# A minibinder interface on cytidine deaminase

The site on this cytidine deaminase, from a bacterium of the Terrabacteria group, mixes nonpolar side chains with charged and amide groups across a helix, strands and loops. A binder must cover the former without stranding the latter, which give up hydrogen bonds to water when buried. All structures and binding outcomes here were predicted from modeled complexes, not measured.

Target sequence: MKNKQNKALYRGLLELAAQARELAYAPYSNYQVGAAVVGKSGKIYTGCNIENASYGLTVCAERNAIFKGVTEGEKEFVALAVVTTNVGSPCGACRQVASEFMQPNTPVILSDDRLEKFRIFSLADLLPDGFTPQRLREGQGRRQKKDRKTTKL

Starting binder sequence: MRRRRKRDRVLANGYSEESGNLVFIFREDGKLYQASWNVNSPDAGSVDQPGVRVREVSKEEAIEIARETFDDEEEVERLEEKLEED

The two are predicted to dock like this:
Amino acid sequence: MKNKQNKALYRGLLELAAQARELAYAPYSNYQVGAAVVGKSGKIYTGCNIENASYGLTVCAERNAIFKGVTEGEKEFVALAVVTTNVGSPCGACRQVASEFMQPNTPVILSDDRLEKFRIFSLADLLPDGFTPQRLREGQGRRQKKDRKTTKL
Amino acid sequence: MRRRRKRDRVLANGYSEESGNLVFIFREDGKLYQASWNVNSPDAGSVDQPGVRVREVSKEEAIEIARETFDDEEEVERLEEKLEED
């Protein structure tokens, strides 16, 4: 019963993300992504990925949706939905940008382009130990690197 | 068209400033529903307790909800058109 009610919200956001995905500019990868975010104001903002021949200049759908909302005055988002061909997770840059404007408990809903199954994560699930405004403020107050690990790759 | 295409289709969405609700109108299994979610509640933005409420509505109720919630008459007209496609 509880899952059925939550599915209506998630389905609605995913359908808006899917509509945005149709507008993707992805000639290099052919991997179209759409995203929808809900601002604290109640407004929904959508975006699609916009690729560039210089791949480092590509902007993902999640960031385009978030930035549209921020430039229209939003300071916090309460949900993120992403539609890809294969239920793809946000990239690291998109997770970091999302963490600037979302609480750790914020739902991130991922679906394929058929919208028949959802994967639901909290933002904290996708970016455990992420660099956040709260962590920045904690670091400014202490300037210590406790529990930080340098991992060799 | 197949019956599966009707069961989870979102027809419209809008935001009510009076209630603080994000509202979706959708069709499932031949019936219309209103889903509403208060984005200003303490539980907004929590994966555990999003606070969505769902109820079945008539065609007339769906149009009335849209007129009260959407600030764009074109969105109401699009909803009316979608309700007639069945």
């Amino acid at each position: 019963m509880k899952n059925k009610q939550n599915k209506a919200l998630y389905r609605g956001l995913l359908e808006l993300a899917a509509q945005a995905r149709e507008l993707a500019y992805a000639p290099y990868s052919n991997y179209q992504v759409g995203a929808a975010v809900v601002g604290k104001s109640g407004k929904i903002y959508t975006g699609c990925n916009i690729e560039n021949a210089s791949y480092g200049l590509t902007v993902c759908a999640e960031r385009n949706a978030i930035f549209k909302g921020v430039t229209e005055g939003e300071k916090e988002f309460v949900a993120l939905a992403v539609v890809t061909t294969n239920v793809g997770s946000p990239c690291g840059a998109c997770r970091q940008v999302a963490s600037e404007f979302m609480q750790p408990n914020t739902p991130v809903i991922l679906s394929d382009d058929r919208l028949e199954k959802f994967r639901i994560f909290s933002l904290a699930d996708l970016l455990p130990d992420g660099f956040t405004p709260q962590r920045l403020r904690e670091g400014q107050g202490r300037r210590q690197k406790k529990d930080r690990k340098t991992t060799k790759l | 068209m197949r019956r599966r295409r009707k069961r989870d289709r979102v027809l419209a969405n809008g935001y009510s400033e009076e209630s603080g609700n994000l509202v979706f109108i959708f069709r499932e299994d031949g019936k219309l529903y209103q889903a509403s979610w208060n984005v200003n509640s303490p539980d907004a933005g929590s994966v555990d307790q999003p606070g969505v409420r769902v109820r079945e509505v008539s065609k007339e109720e769906a149009i009335e909800i849209a007129r009260e919630t959407f600030d764009d008459e074109e969105e109401v007209e699009r909803l009316e058109e979608k309700l007639e496609e069945d």

The 86-residue binder laid strand residues L22, F24 and W37 against the target, with loops on either side. Each trial made substitutions in the working design, the best binder so far, and was compared with it.

## The loops flanking the binder's sheet

In trial 1, R4K, A35G, S46A and P50N were predicted to be damaging. Binder P50 had rested on target N6, while the other positions made little or no contact. The variant could not be placed reliably, leaving the cause unclear.

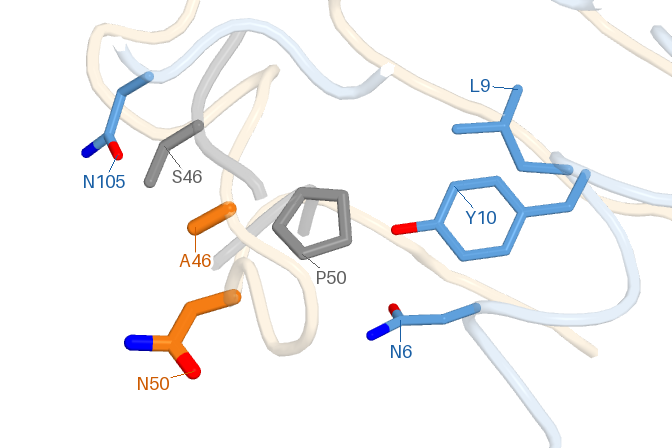
S46A and P50N on the earlier pose near target N6, L9, Y10 and N105, with old side chains gray, new ones orange and target residues blue. Only one of the repeated predictions is pictured each time, with dashes for its possible hydrogen bonds; the text counts only contacts that most of the models share.

Trial 2 combined R4Y, L22Q, D48Q and P50M, which were predicted to be tolerated, with no net gain. In a shifted pose, binder Y4 reached target R11, L14 and F118, and M50 traded target N6 for L9 and V38. Binder Q22 lost target V38 and Y15 lost target S41 and G42, perhaps offsetting those gains. The starting binder remained the working design.

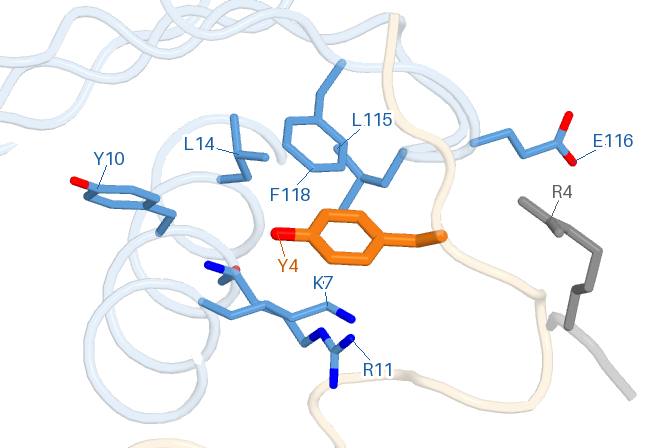
R4Y near target R11, L14 and F118, with the old binder laid onto the new pose.

V47G and K82Y, in trial 3, were predicted to be damaging. Binder V47 had packed against target P107 and formed a backbone hydrogen bond with N105, whereas K82 made no lasting contact. No dependable pose emerged; glycine may have cost packing and loosened the loop.

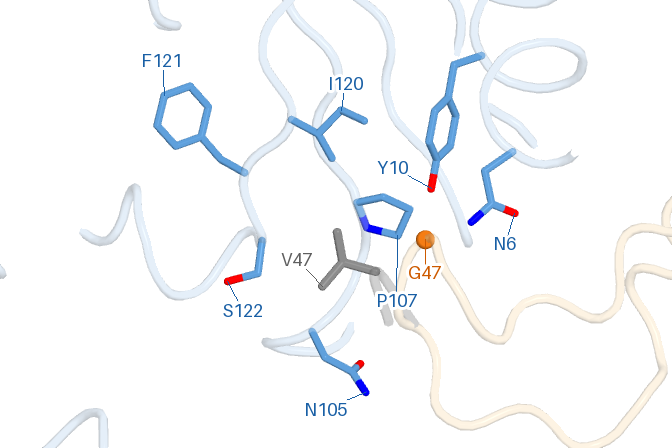
V47G near target N105, P107 and I120.

Trial 4 paired R9T with P50L and was predicted to be strongly advantageous. Binder R9 had only grazed target E15, but T9 hydrogen-bonded to it through both side chain and backbone. L50 extended proline's contact with target N6 to Y10 and P107, plausibly because leucine reaches farther. Either could account for the gain, and both entered the working design.

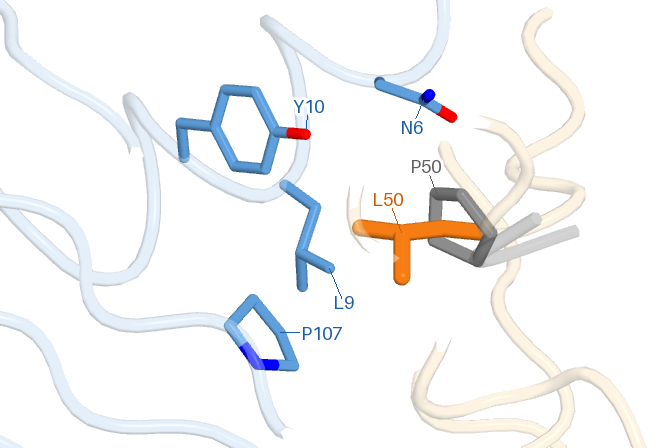
P50L among target N6, L9, Y10 and P107.

For trial 5, R4P, R7W, W37F and V54Q were predicted to be severely damaging, and the pose was uncertain. Binder R7 had hydrogen-bonded to the backbone of target D113 and R114, W37 had covered target L9, V78 and A79, and V54 had met target Q5. A smaller ring at binder position 37 may have left nonpolar surface uncovered.

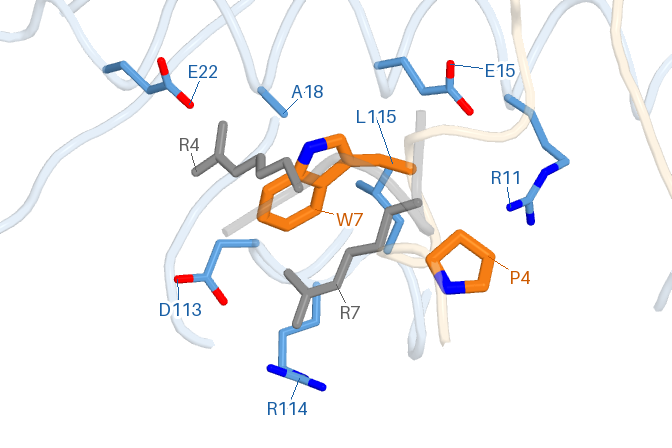
R7W and R4P near target R11, E15, D113 and R114.

## The sheet face and its margins

Trial 6 introduced N13Y, V39L, S46N and R67E, together predicted to be advantageous. Binder Y13 packed on target L16 and I44, which asparagine had scarcely reached, a plausible benefit of a broad ring. N46 settled against target N105, L39 only brushed target V78 where valine had packed, and E67 stayed clear of the interface. All were carried forward.

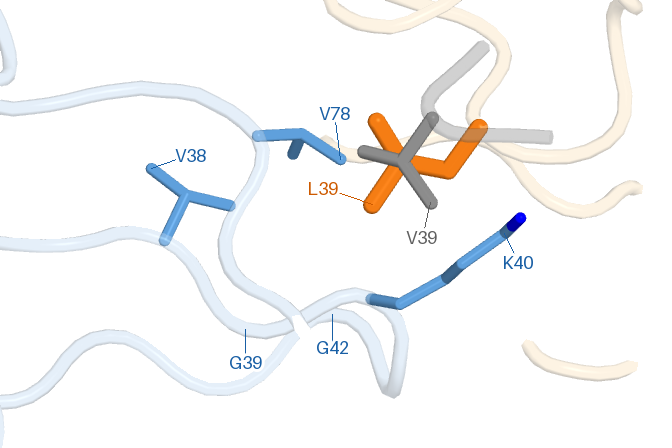
V39L near target V38, K40, G42 and V78.

The prediction for L39E with L50Y, in trial 7, was severely damaging. No reliable pose was found. Glutamate would have brought charge near target V38 and V78, and tyrosine may have been too bulky for leucine's place among target N6, Y10 and P107.

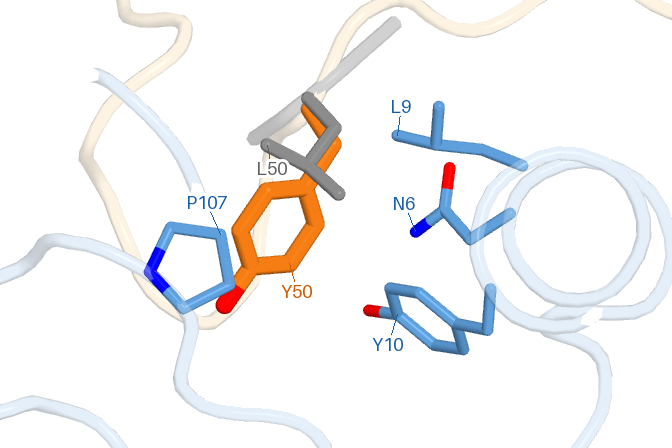
L50Y on the earlier pose near target N6, Y10 and P107.

In trial 8, L22Y, F24W, N46D and R53Q were predicted to be highly damaging. Binder L22 had lain on target V38 and I44, and F24 on target L9, G12 and L13. Larger rings may have crowded this face, although the modeled placement was too uncertain to tell.

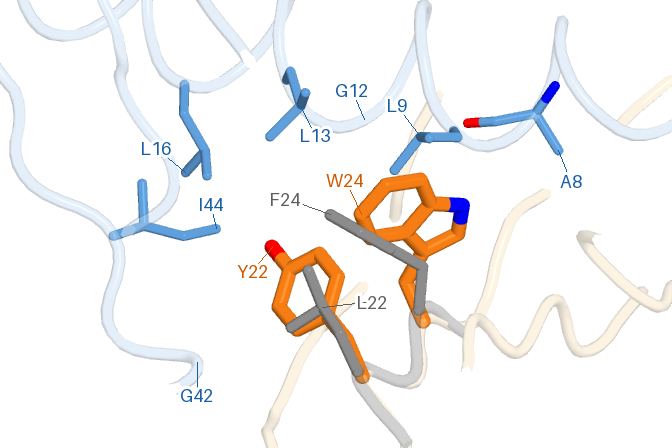
F24W and L22Y near target L9, G12, L13 and I44.

Trial 9 tested T9E, F24E, G51A and V54I, a set predicted to be severely damaging, with no convincing pose. Binder E9 would have put an acid beside target E15, threonine's hydrogen-bond partner. E24 would have set another against the nonpolar helix surface that phenylalanine had covered.

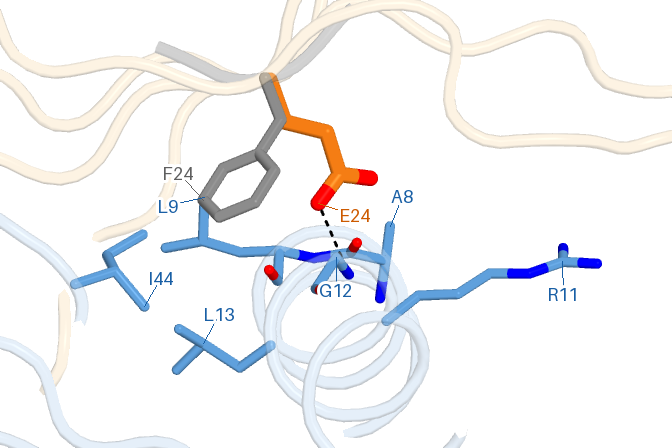
F24E near target L9, G12 and L13.

V10I and V47G, in trial 10, were predicted to be strongly damaging. Binder I10 preserved valine's contacts with target G12 and E15. G47 kept the backbone bond to target N105 and added one to Y10, but lost its packing on P107 and S122, suggesting that backbone bonding could not replace the side chain.

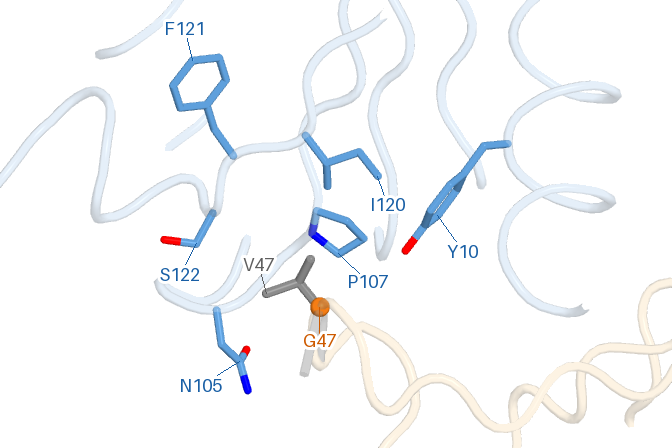
V47G near target Y10, N105, P107 and S122.

Trial 11 brought together Y15Q, L22T, N46M and V52M, predicted to be very damaging. Binder Y15 had covered target S41 and G42, and V52 had fitted against target Q5, N6 and L9. Packing may have suffered there or at binder positions 22 and 46, but no trustworthy pose was available to distinguish these.

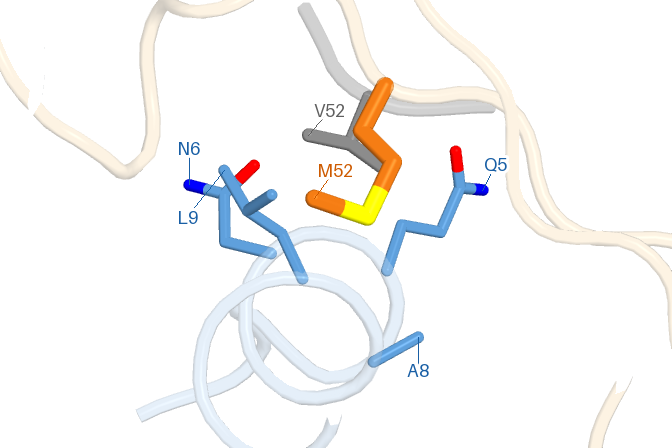
V52M on the earlier pose near target Q5, N6 and L9.

## Contacts along the target's N-terminal helix

In trial 12, T9R, G45T, L50P and R78K were predicted to be severely damaging. Binder R9 lost the hydrogen bond to target E15, and P50 met only target L9, mirroring trial 4. T45 bonded to target N105, but the backbone bonds from binder positions 45 and 47 to target T106 and N105 disappeared. K78 made no lasting contact.

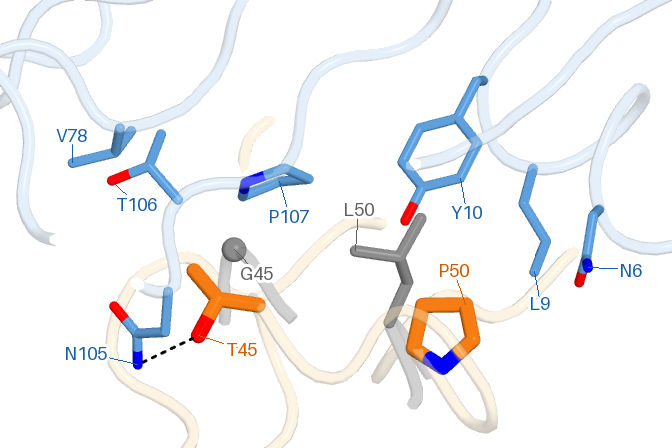
G45T and L50P near target L9, N105, T106 and P107, with the old binder laid onto the new pose.

Trial 13 comprised R7L, G51H, E80M and K82Y, which were predicted to be advantageous. Binder H51 reached target K2, and L7 lightly touched target R11 and E15; M80 and Y82 lay away from the target. Unchanged binder R5 gained packing on target A18 and E22 and a hydrogen bond to the D113 backbone, so the benefit may have been partly indirect. The variant became the working design.

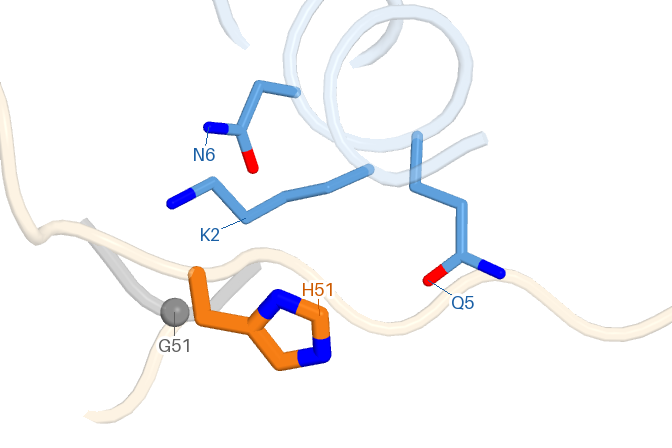
G51H near target K2, Q5 and N6.

R3H, L22N, V47P and L50N, in trial 14, were predicted to be highly damaging and gave no settled pose. Asparagines replaced binder leucines that had packed on target V38 and I44, and on N6 and P107. Proline, lacking a backbone NH, may also have disrupted binder position 47's bond with target N105.

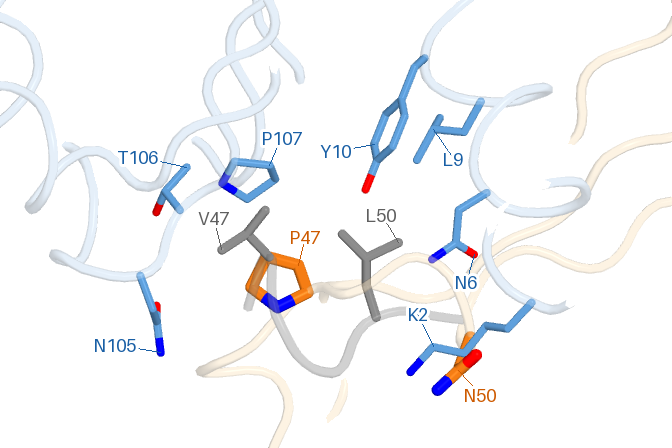
V47P and L50N on the earlier pose near target N6, N105 and P107.

For trial 15, the predicted effect of L7M, L22F, N46Q and L50I was severely damaging. The changes were conservative, yet the variant could not be placed with confidence. Shape may have mattered, since binder I50 branched closer to the backbone than the leucine that had fitted target N6 and P107, and F22 was bulkier.

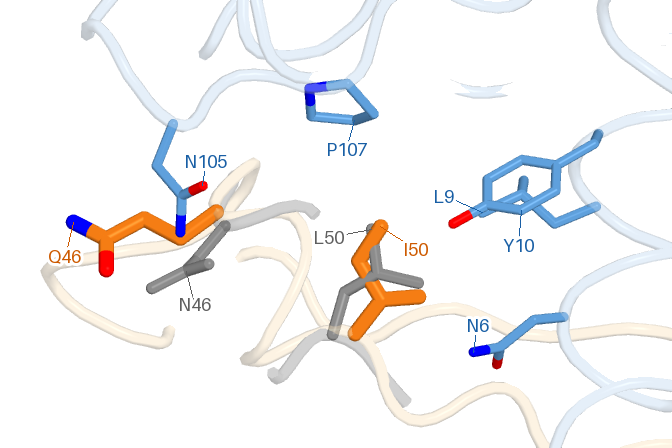
L50I and N46Q near target N6, N105 and P107.

## The binder loop beside target P107

Trial 16 made L7R, V10T, G45S and V47F, predicted to be strongly damaging. Binder T10 added a hydrogen bond to target E15, S45 bonded to the target T106 backbone, and F47 extended its packing to target I120. These gains did not explain the outcome. However, R7 made no stable contact, and binder R5 lost target A18, E22 and D113, consistent with position 7 influencing that segment.

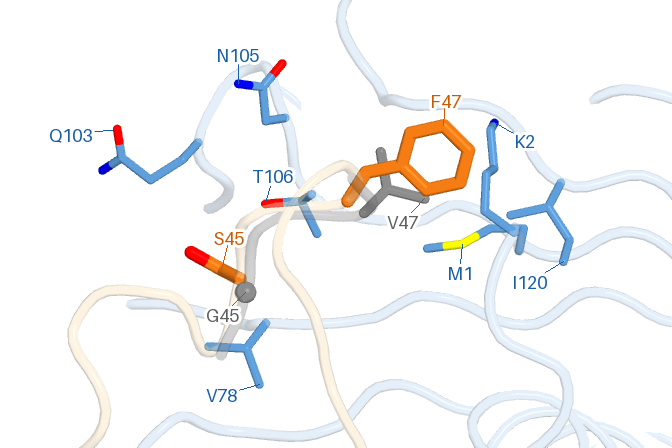
V47F and G45S near target V78, N105, T106 and I120.

In trial 17, A35V, L39I, L50T and R53H were predicted to be severely damaging. Binder V35 gained packing on target A8 and L9, while I39 and H53 remained peripheral. The shorter T50 lost target N6 and P107 and merely grazed K2. Binder F26 also left target A8, and V52 lost its backbone bond to target N6; together these losses may have outweighed the gains.

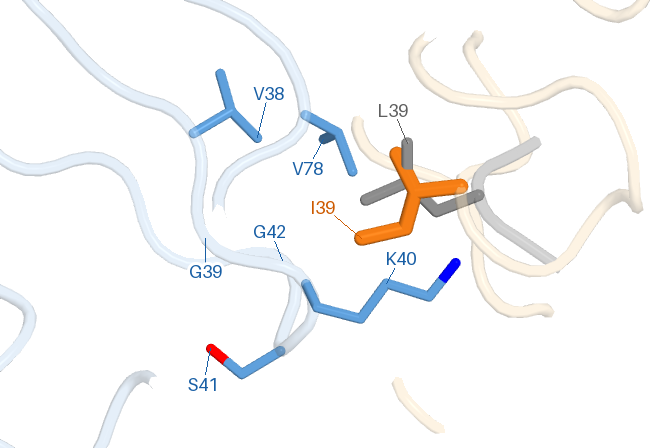
L39I near target G39, K40, S41 and G42.

Trial 18 paired V47F with L50G and was predicted to be very damaging, without a credible pose. Binder V47 and L50 had both rested on target P107. Enlarging one and stripping the other's side chain may have undone that shared fit.

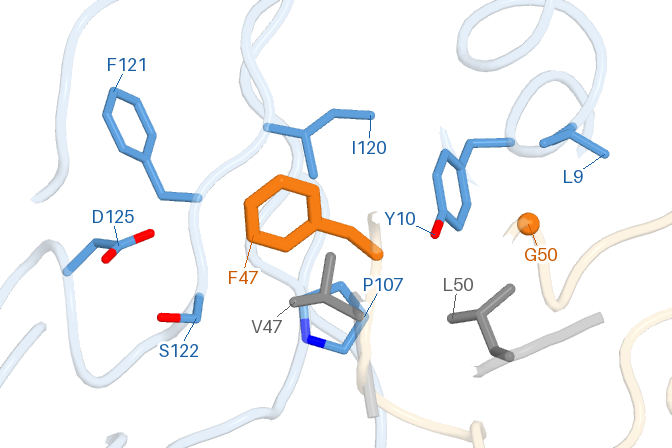
V47F and L50G near target Y10, P107, I120 and S122.

## The interface as a whole

The best design came from trial 13 and carried R7L, R9T, N13Y, V39L, S46N, P50L, G51H, R67E, E80M and K82Y. It was predicted to bind far better than the starting binder, with a confidently modeled interface.

Final binder sequence: MRRRRKLDTVLAYGYSEESGNLVFIFREDGKLYQASWNLNSPDAGNVDQLHVRVREVSKEEAIEIAEETFDDEEEVERLMEYLEED

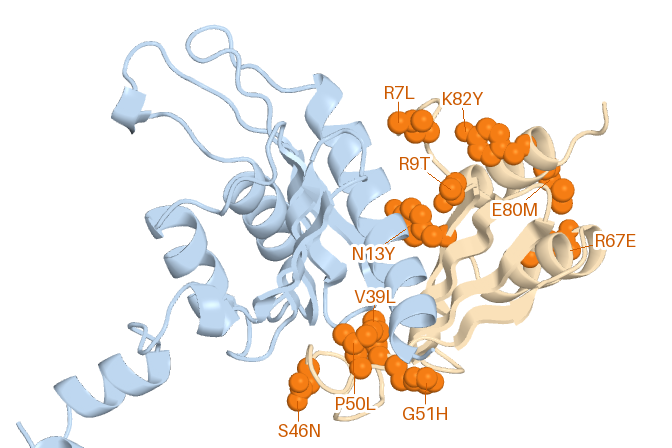
The final complex, with the target pale blue, the binder pale orange and side chains that differ from the start as orange spheres.

Because substitutions were always grouped, preferences at single positions are inferences. The predictions favored a nonpolar center, with binder F24 on target L9, G12 and L13, W37 on target L9, V38, V78 and A79, and L22 on target V38 and I44, although glutamine at position 22 was tolerated in a shifted pose. Alongside these, they favored binder Y13 over target L16 and I44.

In the loops, the predictions favored compact aliphatic side chains, with binder V47 and L50 on target P107 and V52 against the helix. They also favored hydrogen bonds from binder T9 to target E15, from V47 to the target N105 backbone, and from R5 to the target D113 backbone. They argued against acids facing target E15 or the nonpolar center, larger rings at binder positions 22 and 24, glycine at 47, and short or bulky replacements for L50. Added contacts alone did not ensure better predicted binding.